# Swapping residues in a minibinder against melanoma-derived growth regulatory protein

The target was the SH3 domain of human melanoma-derived growth regulatory protein.

Target sequence: HPISMAVALQDYMAPDCRFLTIHRGQVVYVFSKLKGRGRLFWGGSVQGDYYGDLAARLGYFPSSIVREDQT

Starting binder: SVRRVIRQNFRNVRRILRRMLRQDIRNLRRHAREEGMSRARFRRFLRAIRQDFRRMLRLAGAMEAELLAAAPNLKVSFDGNDIFVYEFLPQ

The two are predicted to dock like this:
């Protein structure tokens, strides 16, 4: 199952639709990691909020703002 | 090959997106019952959920295409959590 879970350490506001808006404390599912152009951005998704924001979202986000769940 | 790994990665992503869609719809149905939501409001939210799902599928396809186009310049490995790691080769 090549997906991991991470927790956002801080807010991140997506600058455009290719990126993922993330809020501190939110669970982020990570499905790809990119190196070589800097290790700044990973690909992942967040679960939507059922009551206010129903959107589940997918996009790029800075790897520095999450903490991966180890083991 | 790198291209096959990319295709496998995004096949799994789409499987997860479909699971999320089903969960979103189940949760909408629960919320609608709890609030006594009108049928018109329910249909509006359901339409929004489905539209967002289609947008996410298009975005996942765009991300996959970007990696496939870059594939001759990438190598792939797995980290300790079995996550696909794509690394640009030096120029």
């Amino acid at each position: 199952h090549p997906i991991s879970m991470a927790v956002a350490l801080q807010d991140y506001m997506a600058p455009d639709c290719r990126f993922l808006t993330i809020h501190r404390g939110q669970v982020v599912y990570v499905f790809s990691k990119l190196k070589g152009r800097g290790r700044l951005f990973w690909g992942g998704s967040v679960q939507g909020d059922y009551y206010g924001d129903l959107a589940a979202r997918l996009g790029y986000f800075p790897s520095s703002i999450v903490r991966e769940d180890q083991t | 090959s790198v291209r096959r790994v990319i295709r496998q990665n995004f096949r799994n992503v789409r499987r997860i997106l479909r699971r999320m869609l089903r969960q979103d719809i189940r949760n909408l149905r629960r919320h609608a019952r709890e609030e006594g939501m009108s049928r018109a409001r329910f249909r509006r939210f359901l339409r929004a959920i489905r539209q967002d799902f289609r947008r996410m599928l298009r975005l996942a396809g765009a991300m996959e295409a970007e990696l496939l186009a870059a594939a001759p310049n990438l190598k792939v490995s797995f980290d300790g959590n079995d996550i696909f790691v794509y690394e640009f080769l030096p120029q």

Every structure and effect on binding here came from computation, not experiment.

## Met63→Phe

The first mutant put an aromatic ring in the binder's second helix. The starting parent had no reliable docked position, so Met63's contacts were unknown. Predicted binding stayed level, and the placement remained uncertain.

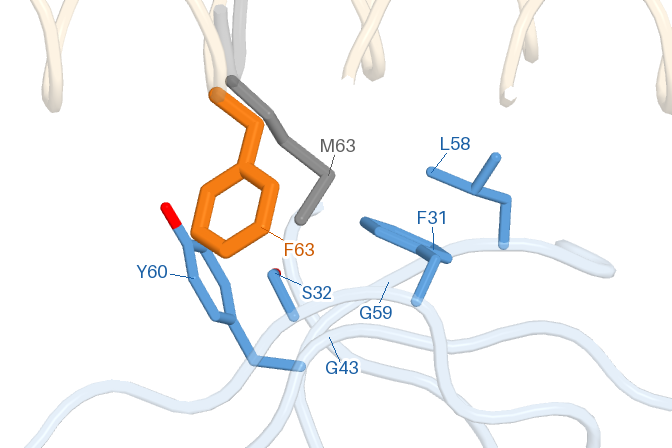
Met63→Phe, with the old side chain gray, the new one orange, and target residues including Phe31 and Tyr60 blue. Dashes in these pictures mark polar contacts in a single prediction; the text goes by what most predictions agree on, which may be fewer bonds.

## Asn9→His + Asn81→Leu

Two binder asparagines with unknown contacts changed, one in helix 1 and one in a loop. The pair made no real difference to computed binding, and this mutant could not be placed reliably either.

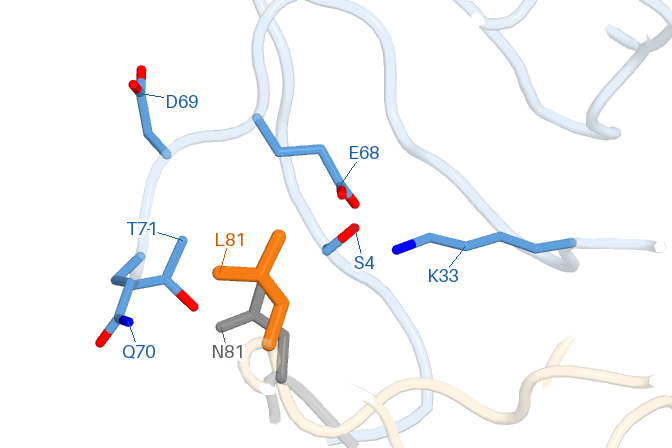
Asn81→Leu with target Ser4, Glu68 and Gln70.

## Tyr86→Phe

This swap removed a hydroxyl from the binder's second strand, where Tyr86's partners were unknown. It was predicted to boost binding slightly, and the mutant became the parent.

A credible complex now emerged. Phe86 lay against target Ser32 and Leu34 and formed backbone hydrogen bonds with target Lys33 and Lys35, as paired strands do. Those bonds do not explain why losing the hydroxyl helped.

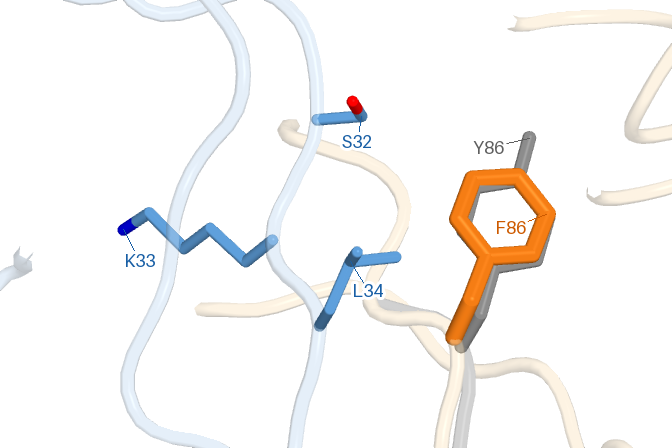
Tyr86→Phe with target Ser32, Lys33 and Leu34.

## Arg55→Ile + Met56→Tyr

In helix 2, Arg55 grazed target Leu54, Ala55 and Ala56, while Met56 leaned on target Arg57. The swaps were predicted to diminish binding and were dropped.

The binder no longer docked convincingly. Beta-branched isoleucine may have suited the helix poorly, or tyrosine may have crowded the interface.

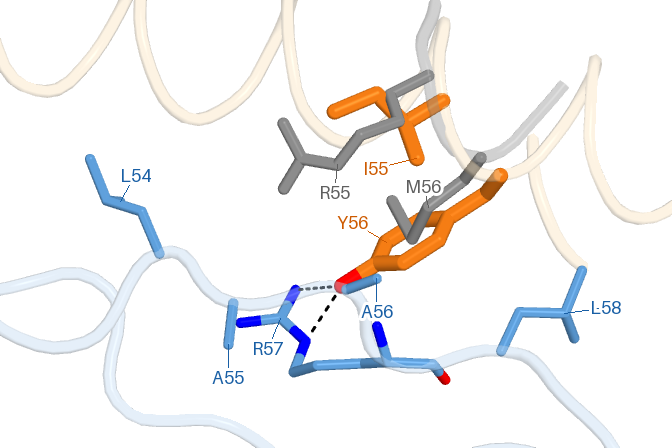
Arg55→Ile + Met56→Tyr with target Leu54 through Leu58.

## Asn81→His + Leu89→Trp

Both positions lay in binder loops. Asn81 touched target Ser4 and hydrogen-bonded to target Glu68, and Leu89's backbone bonded to target Arg37. Modelled binding hardly moved, so the parent stayed.

His81 kept those partners and added target Asp69 and Gln70, but Trp89 found no lasting contact. Binder Phe86 also lost its packing, perhaps cancelling the gains.

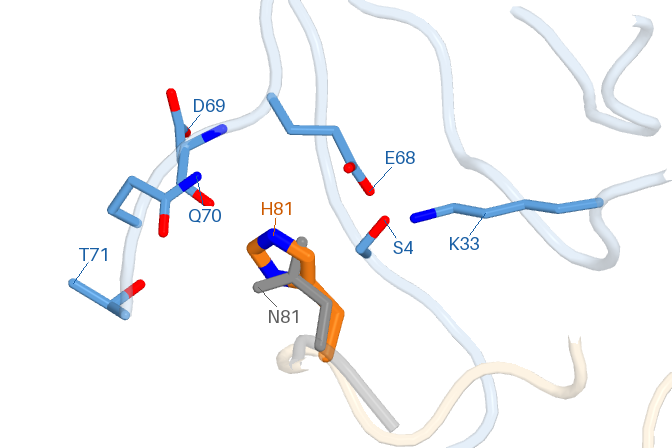
Asn81→His with target Ser4, Glu68, Asp69 and Gln70.

## Phe84→Pro + Phe86→Tyr

In strand 2, Phe84 paired with the backbone of target Lys33, while Phe86 contacted target Ser32 through Lys35. This mutant was predicted to boost binding and became the parent.

Both positions kept their backbone bonds, and binder Asn9 and Phe10 gained contacts with target Phe31. With Tyr86 restored, only Pro84 differed from the start, so it accounted for the advantage over that sequence. Proline may have stiffened the strand while its carbonyl still accepted a hydrogen bond.

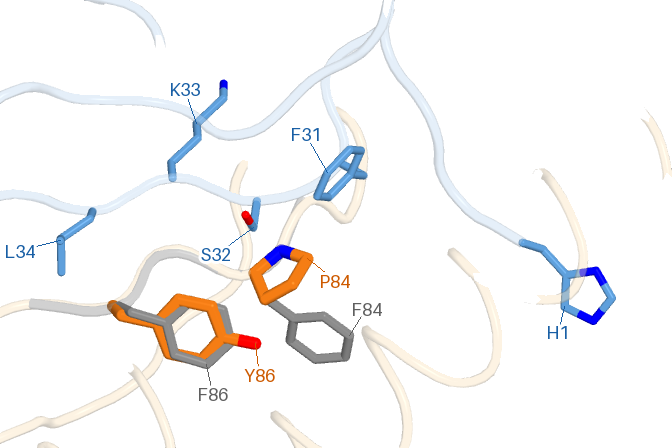
Phe84→Pro + Phe86→Tyr with target Phe31 through Leu34.

## Phe88→Trp

Phe88, in strand 2, rested against target Leu34 and Arg37 and shared a backbone bond with target Lys35. Enlarging the ring left predicted binding about the same, and it was not kept.

Trp88 retained only the Arg37 contact, suggesting some tolerance at this end of the strand.

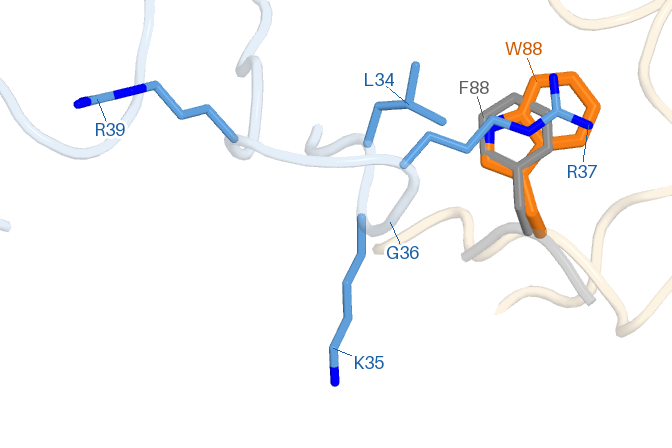
Phe88→Trp with target Leu34, Lys35 and Arg37.

## Asp24→Leu + Arg55→Met

Asp24 in helix 1 touched target Tyr50 and formed a salt bridge with target Arg57, while Arg55 met target Ala56. Removing both charges had little computed effect on binding, and the parent stood.

Leu24 only brushed the target, and Met55 had no consistent partner. The salt bridge was apparently dispensable.

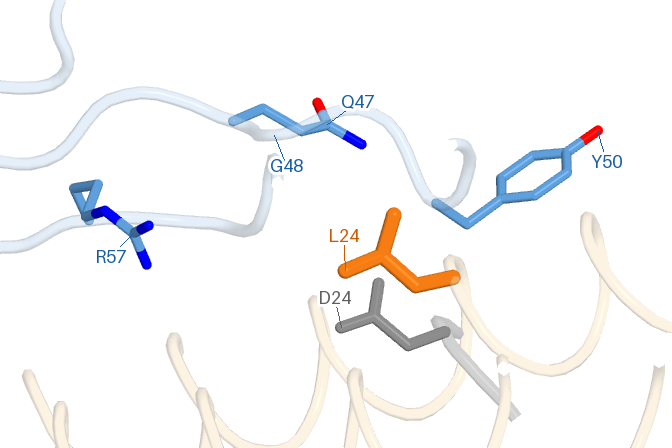
Asp24→Leu with target Gln47, Tyr50 and Arg57.

## Arg55→Val + Ile83→Met

Arg55 touched target Ala56, and Ile83 in strand 2 nestled between target Pro2 to Ser4 and Phe31 to Lys33. Predicted binding diminished, and the mutant was discarded.

Val55 skimmed target Ala56, while Met83 met target Ile3, Val30, Phe31 and Lys33. Flexible methionine may have filled this niche less well, or valine may have weakened helix 2.

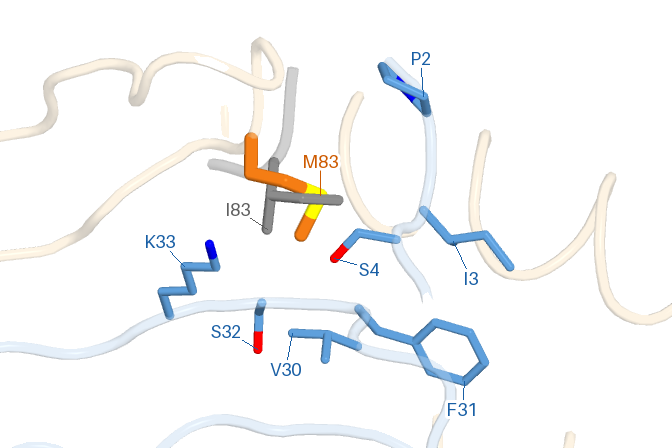
Ile83→Met with target Pro2, Ile3, Phe31 and Lys33.

## Ile49→Tyr

Ile49 in helix 2 sat against target Tyr50. Tyrosine brought no appreciable change in modelled binding and was not retained.

The new ring lay against target Leu54 and Ala55 and hydrogen-bonded to the former's backbone, seemingly an even trade.

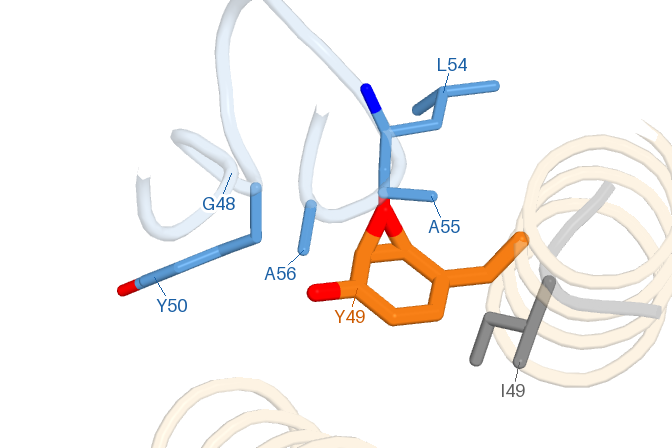
Ile49→Tyr with target Tyr50, Leu54 and Ala55.

## Asp79→Trp + Glu87→Asp

Asp79 in strand 1 formed a salt bridge with target Lys33, close to the like charge of target Glu68. Glu87 in strand 2 lay along target Lys35. Together the swaps were predicted to diminish binding greatly, and both were dropped.

No dependable complex remained. Replacing the salt bridge with a bulky ring may have upset strand pairing, though the shorter Asp87, a poor strand former, could also be responsible.

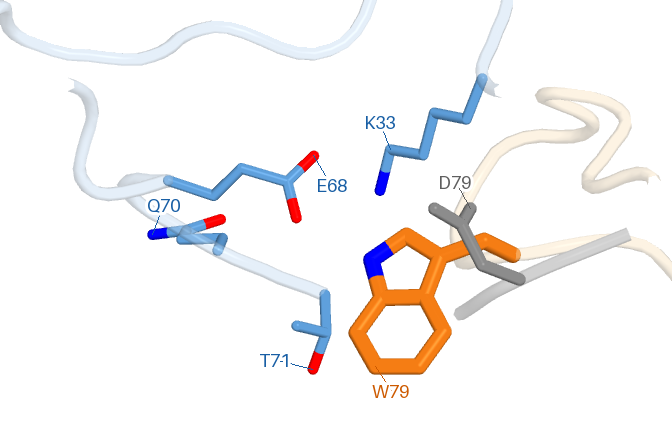
Asp79→Trp with target Lys33 and Glu68.

## Asn12→Arg + Ala48→Arg

Asn12 in helix 1 contacted target His1, and Ala48 in helix 2 just reached target Gly52. The two arginines diminished computed binding, so the parent remained.

Arg12 bonded to the backbone of target His1, and Arg48 to that of target Gly52. However, binder Glu66 lost its salt bridge with target Arg18, so accommodating the long side chains may have cost more than it gained.

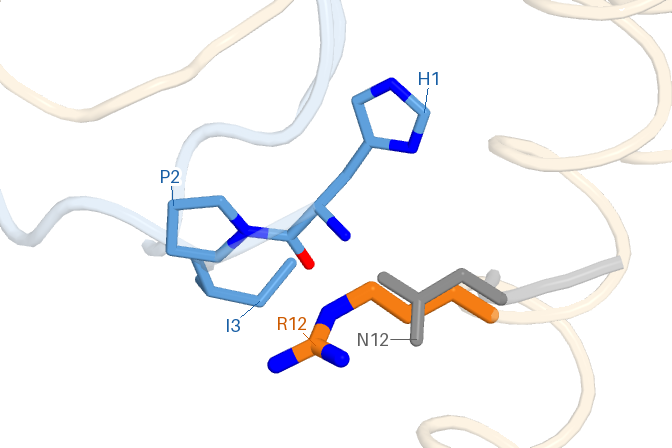
Asn12→Arg with target His1, Pro2 and Ile3.

## Phe45→Lys + Met63→Phe

Along helix 2, Phe45 touched target Tyr51, and Met63 covered target Phe31, Leu58, Gly59 and Tyr60. Binding was predicted to hold steady, and neither swap was kept.

Lys45 stayed against target Tyr51 and bonded to its backbone. Phe63 exchanged target Phe31 for Arg18. Each probably preserved enough of the old packing.

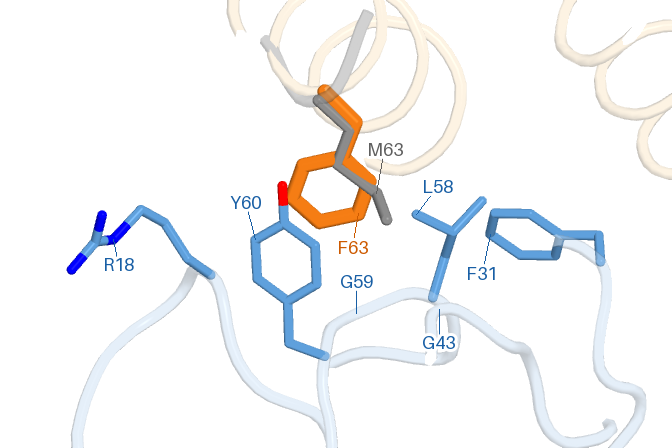
Met63→Phe with target Arg18, Phe31, Leu58 and Tyr60.

## Asn27→Ile + Phe88→Glu

Asn27 in helix 1 lightly touched target Tyr50 and Tyr51, while Phe88's ring met target Leu34 and Arg37. The mutant roughly matched the parent in predicted binding and did not replace it.

Ile27 settled against target Tyr51. Glu88 kept the backbone bond to target Lys35 and added a salt bridge with target Arg37, possibly offset by salt bridges lost at target Arg57.

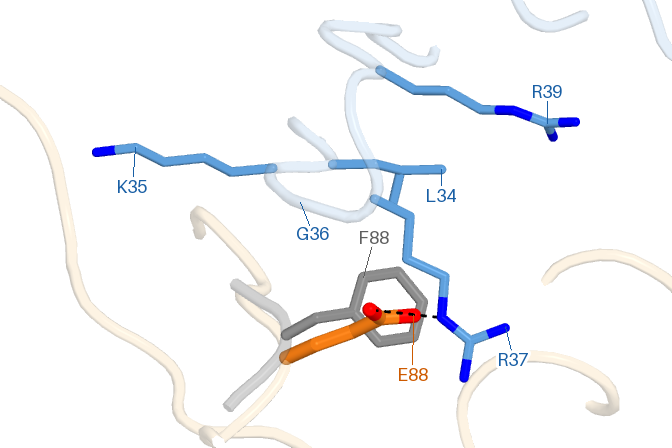
Phe88→Glu with target Leu34, Lys35 and Arg37.

## Asp52→Asn + Gly80→Pro

Asp52 in helix 2 formed a salt bridge with target Arg57, and loop residue Gly80 grazed target Thr71. Computed binding was essentially unchanged, leaving the parent in place.

Both new residues made only glancing contacts, so this salt bridge also appeared to matter little.

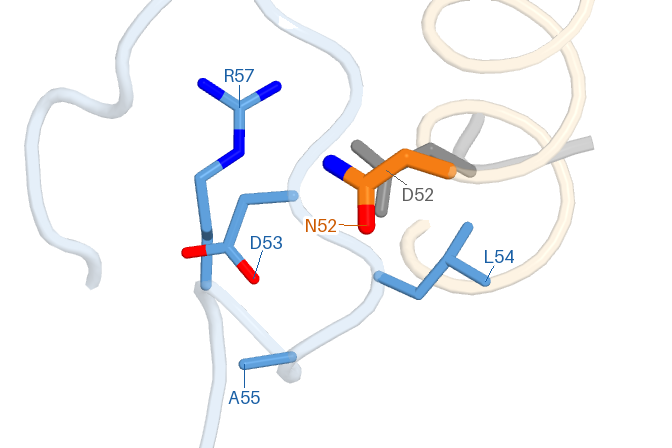
Asp52→Asn with target Asp53, Leu54 and Arg57.

## Met63→Ile

Met63 spanned target Phe31 and Leu58 to Tyr60. A shorter, branched side chain neither boosted nor diminished predicted binding appreciably, and methionine stayed.

Ile63 reached only target Tyr60. The contacts do not explain why that loss cost so little.

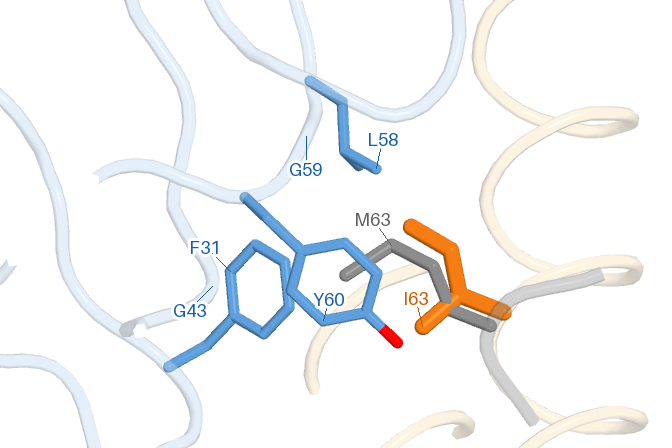
Met63→Ile with target Phe31, Leu58 and Tyr60.

## Ala48→Lys + Leu59→Glu

In helix 2, Ala48 had a faint contact with target Gly52, and Leu59 rested on target Leu58. This pair was predicted to boost binding greatly, making the mutant the new parent.

Lys48 lay along target Tyr50 and hydrogen-bonded to the backbones of target Asp49 and Leu54. Glu59 still touched target Leu58, bonded to its backbone, and took over the salt bridge to target Arg57 from binder Asp24 and Asp52. Long side chains with charged tips can both pack and bond, which probably secured this stretch at two points. Neither swap was tested alone.

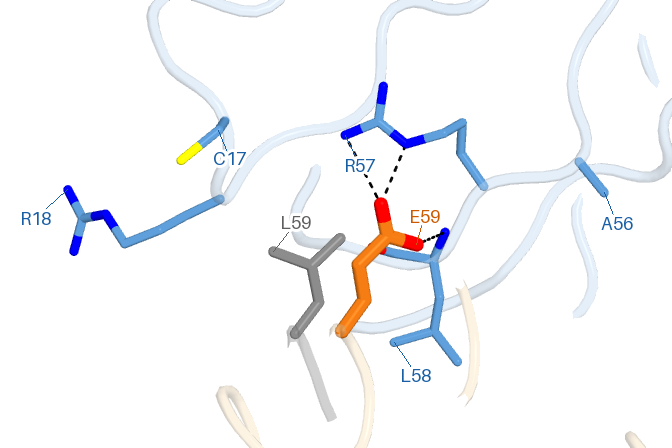
Leu59→Glu with target Arg18, Arg57 and Leu58.

## Val13→Tyr + Ile49→Val

Val13 in helix 1 touched target Phe31, and Ile49 touched target Tyr50. Modelled binding diminished, and the swaps were not kept.

Tyr13 additionally reached target Ile3, Ser45 and Leu58, while Val49 kept its partner. Binder Asn9, Leu17 and Asp52 lost contacts, hinting that the larger ring displaced its neighbours, though trimming Ile49 may have contributed.

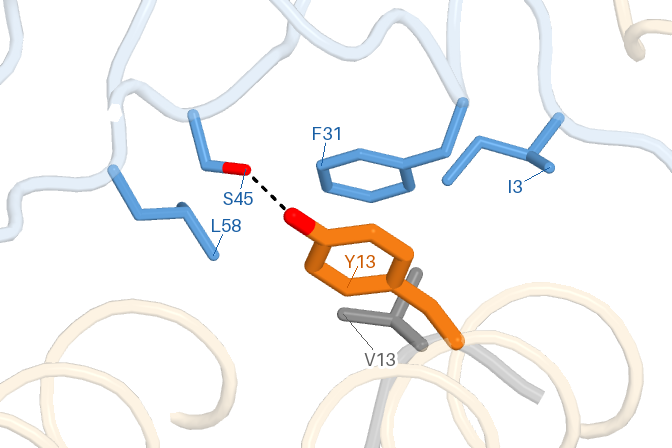
Val13→Tyr with target Ile3, Phe31, Ser45 and Leu58.

## What the target wants from a binder

The best design carried Ala48→Lys + Leu59→Glu + Phe84→Pro and was predicted to bind far better than the start.

Final binder: SVRRVIRQNFRNVRRILRRMLRQDIRNLRRHAREEGMSRARFRRFLRKIRQDFRRMLREAGAMEAELLAAAPNLKVSFDGNDIPVYEFLPQ

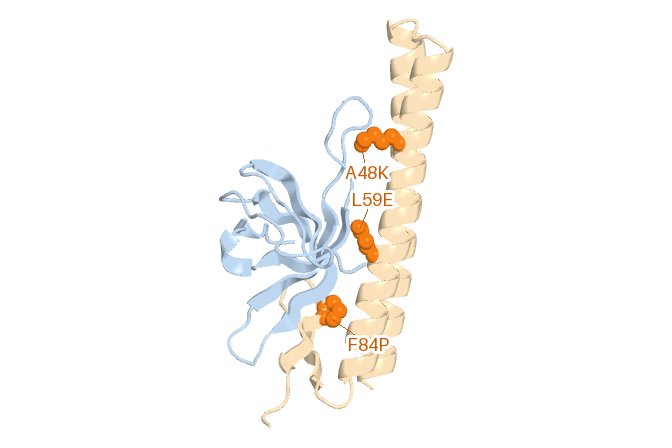
The final complex, with the target pale blue, the binder pale orange, and side chains that differ from the start as orange spheres.

The predictions favored a binder strand paired with target Lys33 and Lys35 through the backbones of positions 84, 86 and 88. Proline suited position 84, with hydrophobic Ile83 beside it and acidic Asp79 facing target Lys33.

On the helices, they favored Lys48 and Glu59 together, long charged residues that reached the target's backbone and, for Glu59, its Arg57. Nonpolar binder residues Phe10, Val13, Leu17, Met56 and Met63 covered the patch around target Phe31 and Leu58, while binder Phe45 and Ile49 met target Tyr50. Binder positions 63, 81 and 88 tolerated some variety.

The swaps to avoid all came in pairs, so individual blame remained uncertain. The predictions disfavored bulky aromatics at 13, 56 and 79, beta-branched residues at 55, methionine at 83, shorter side chains at 49 and 87, and arginines at 12 and 48 together.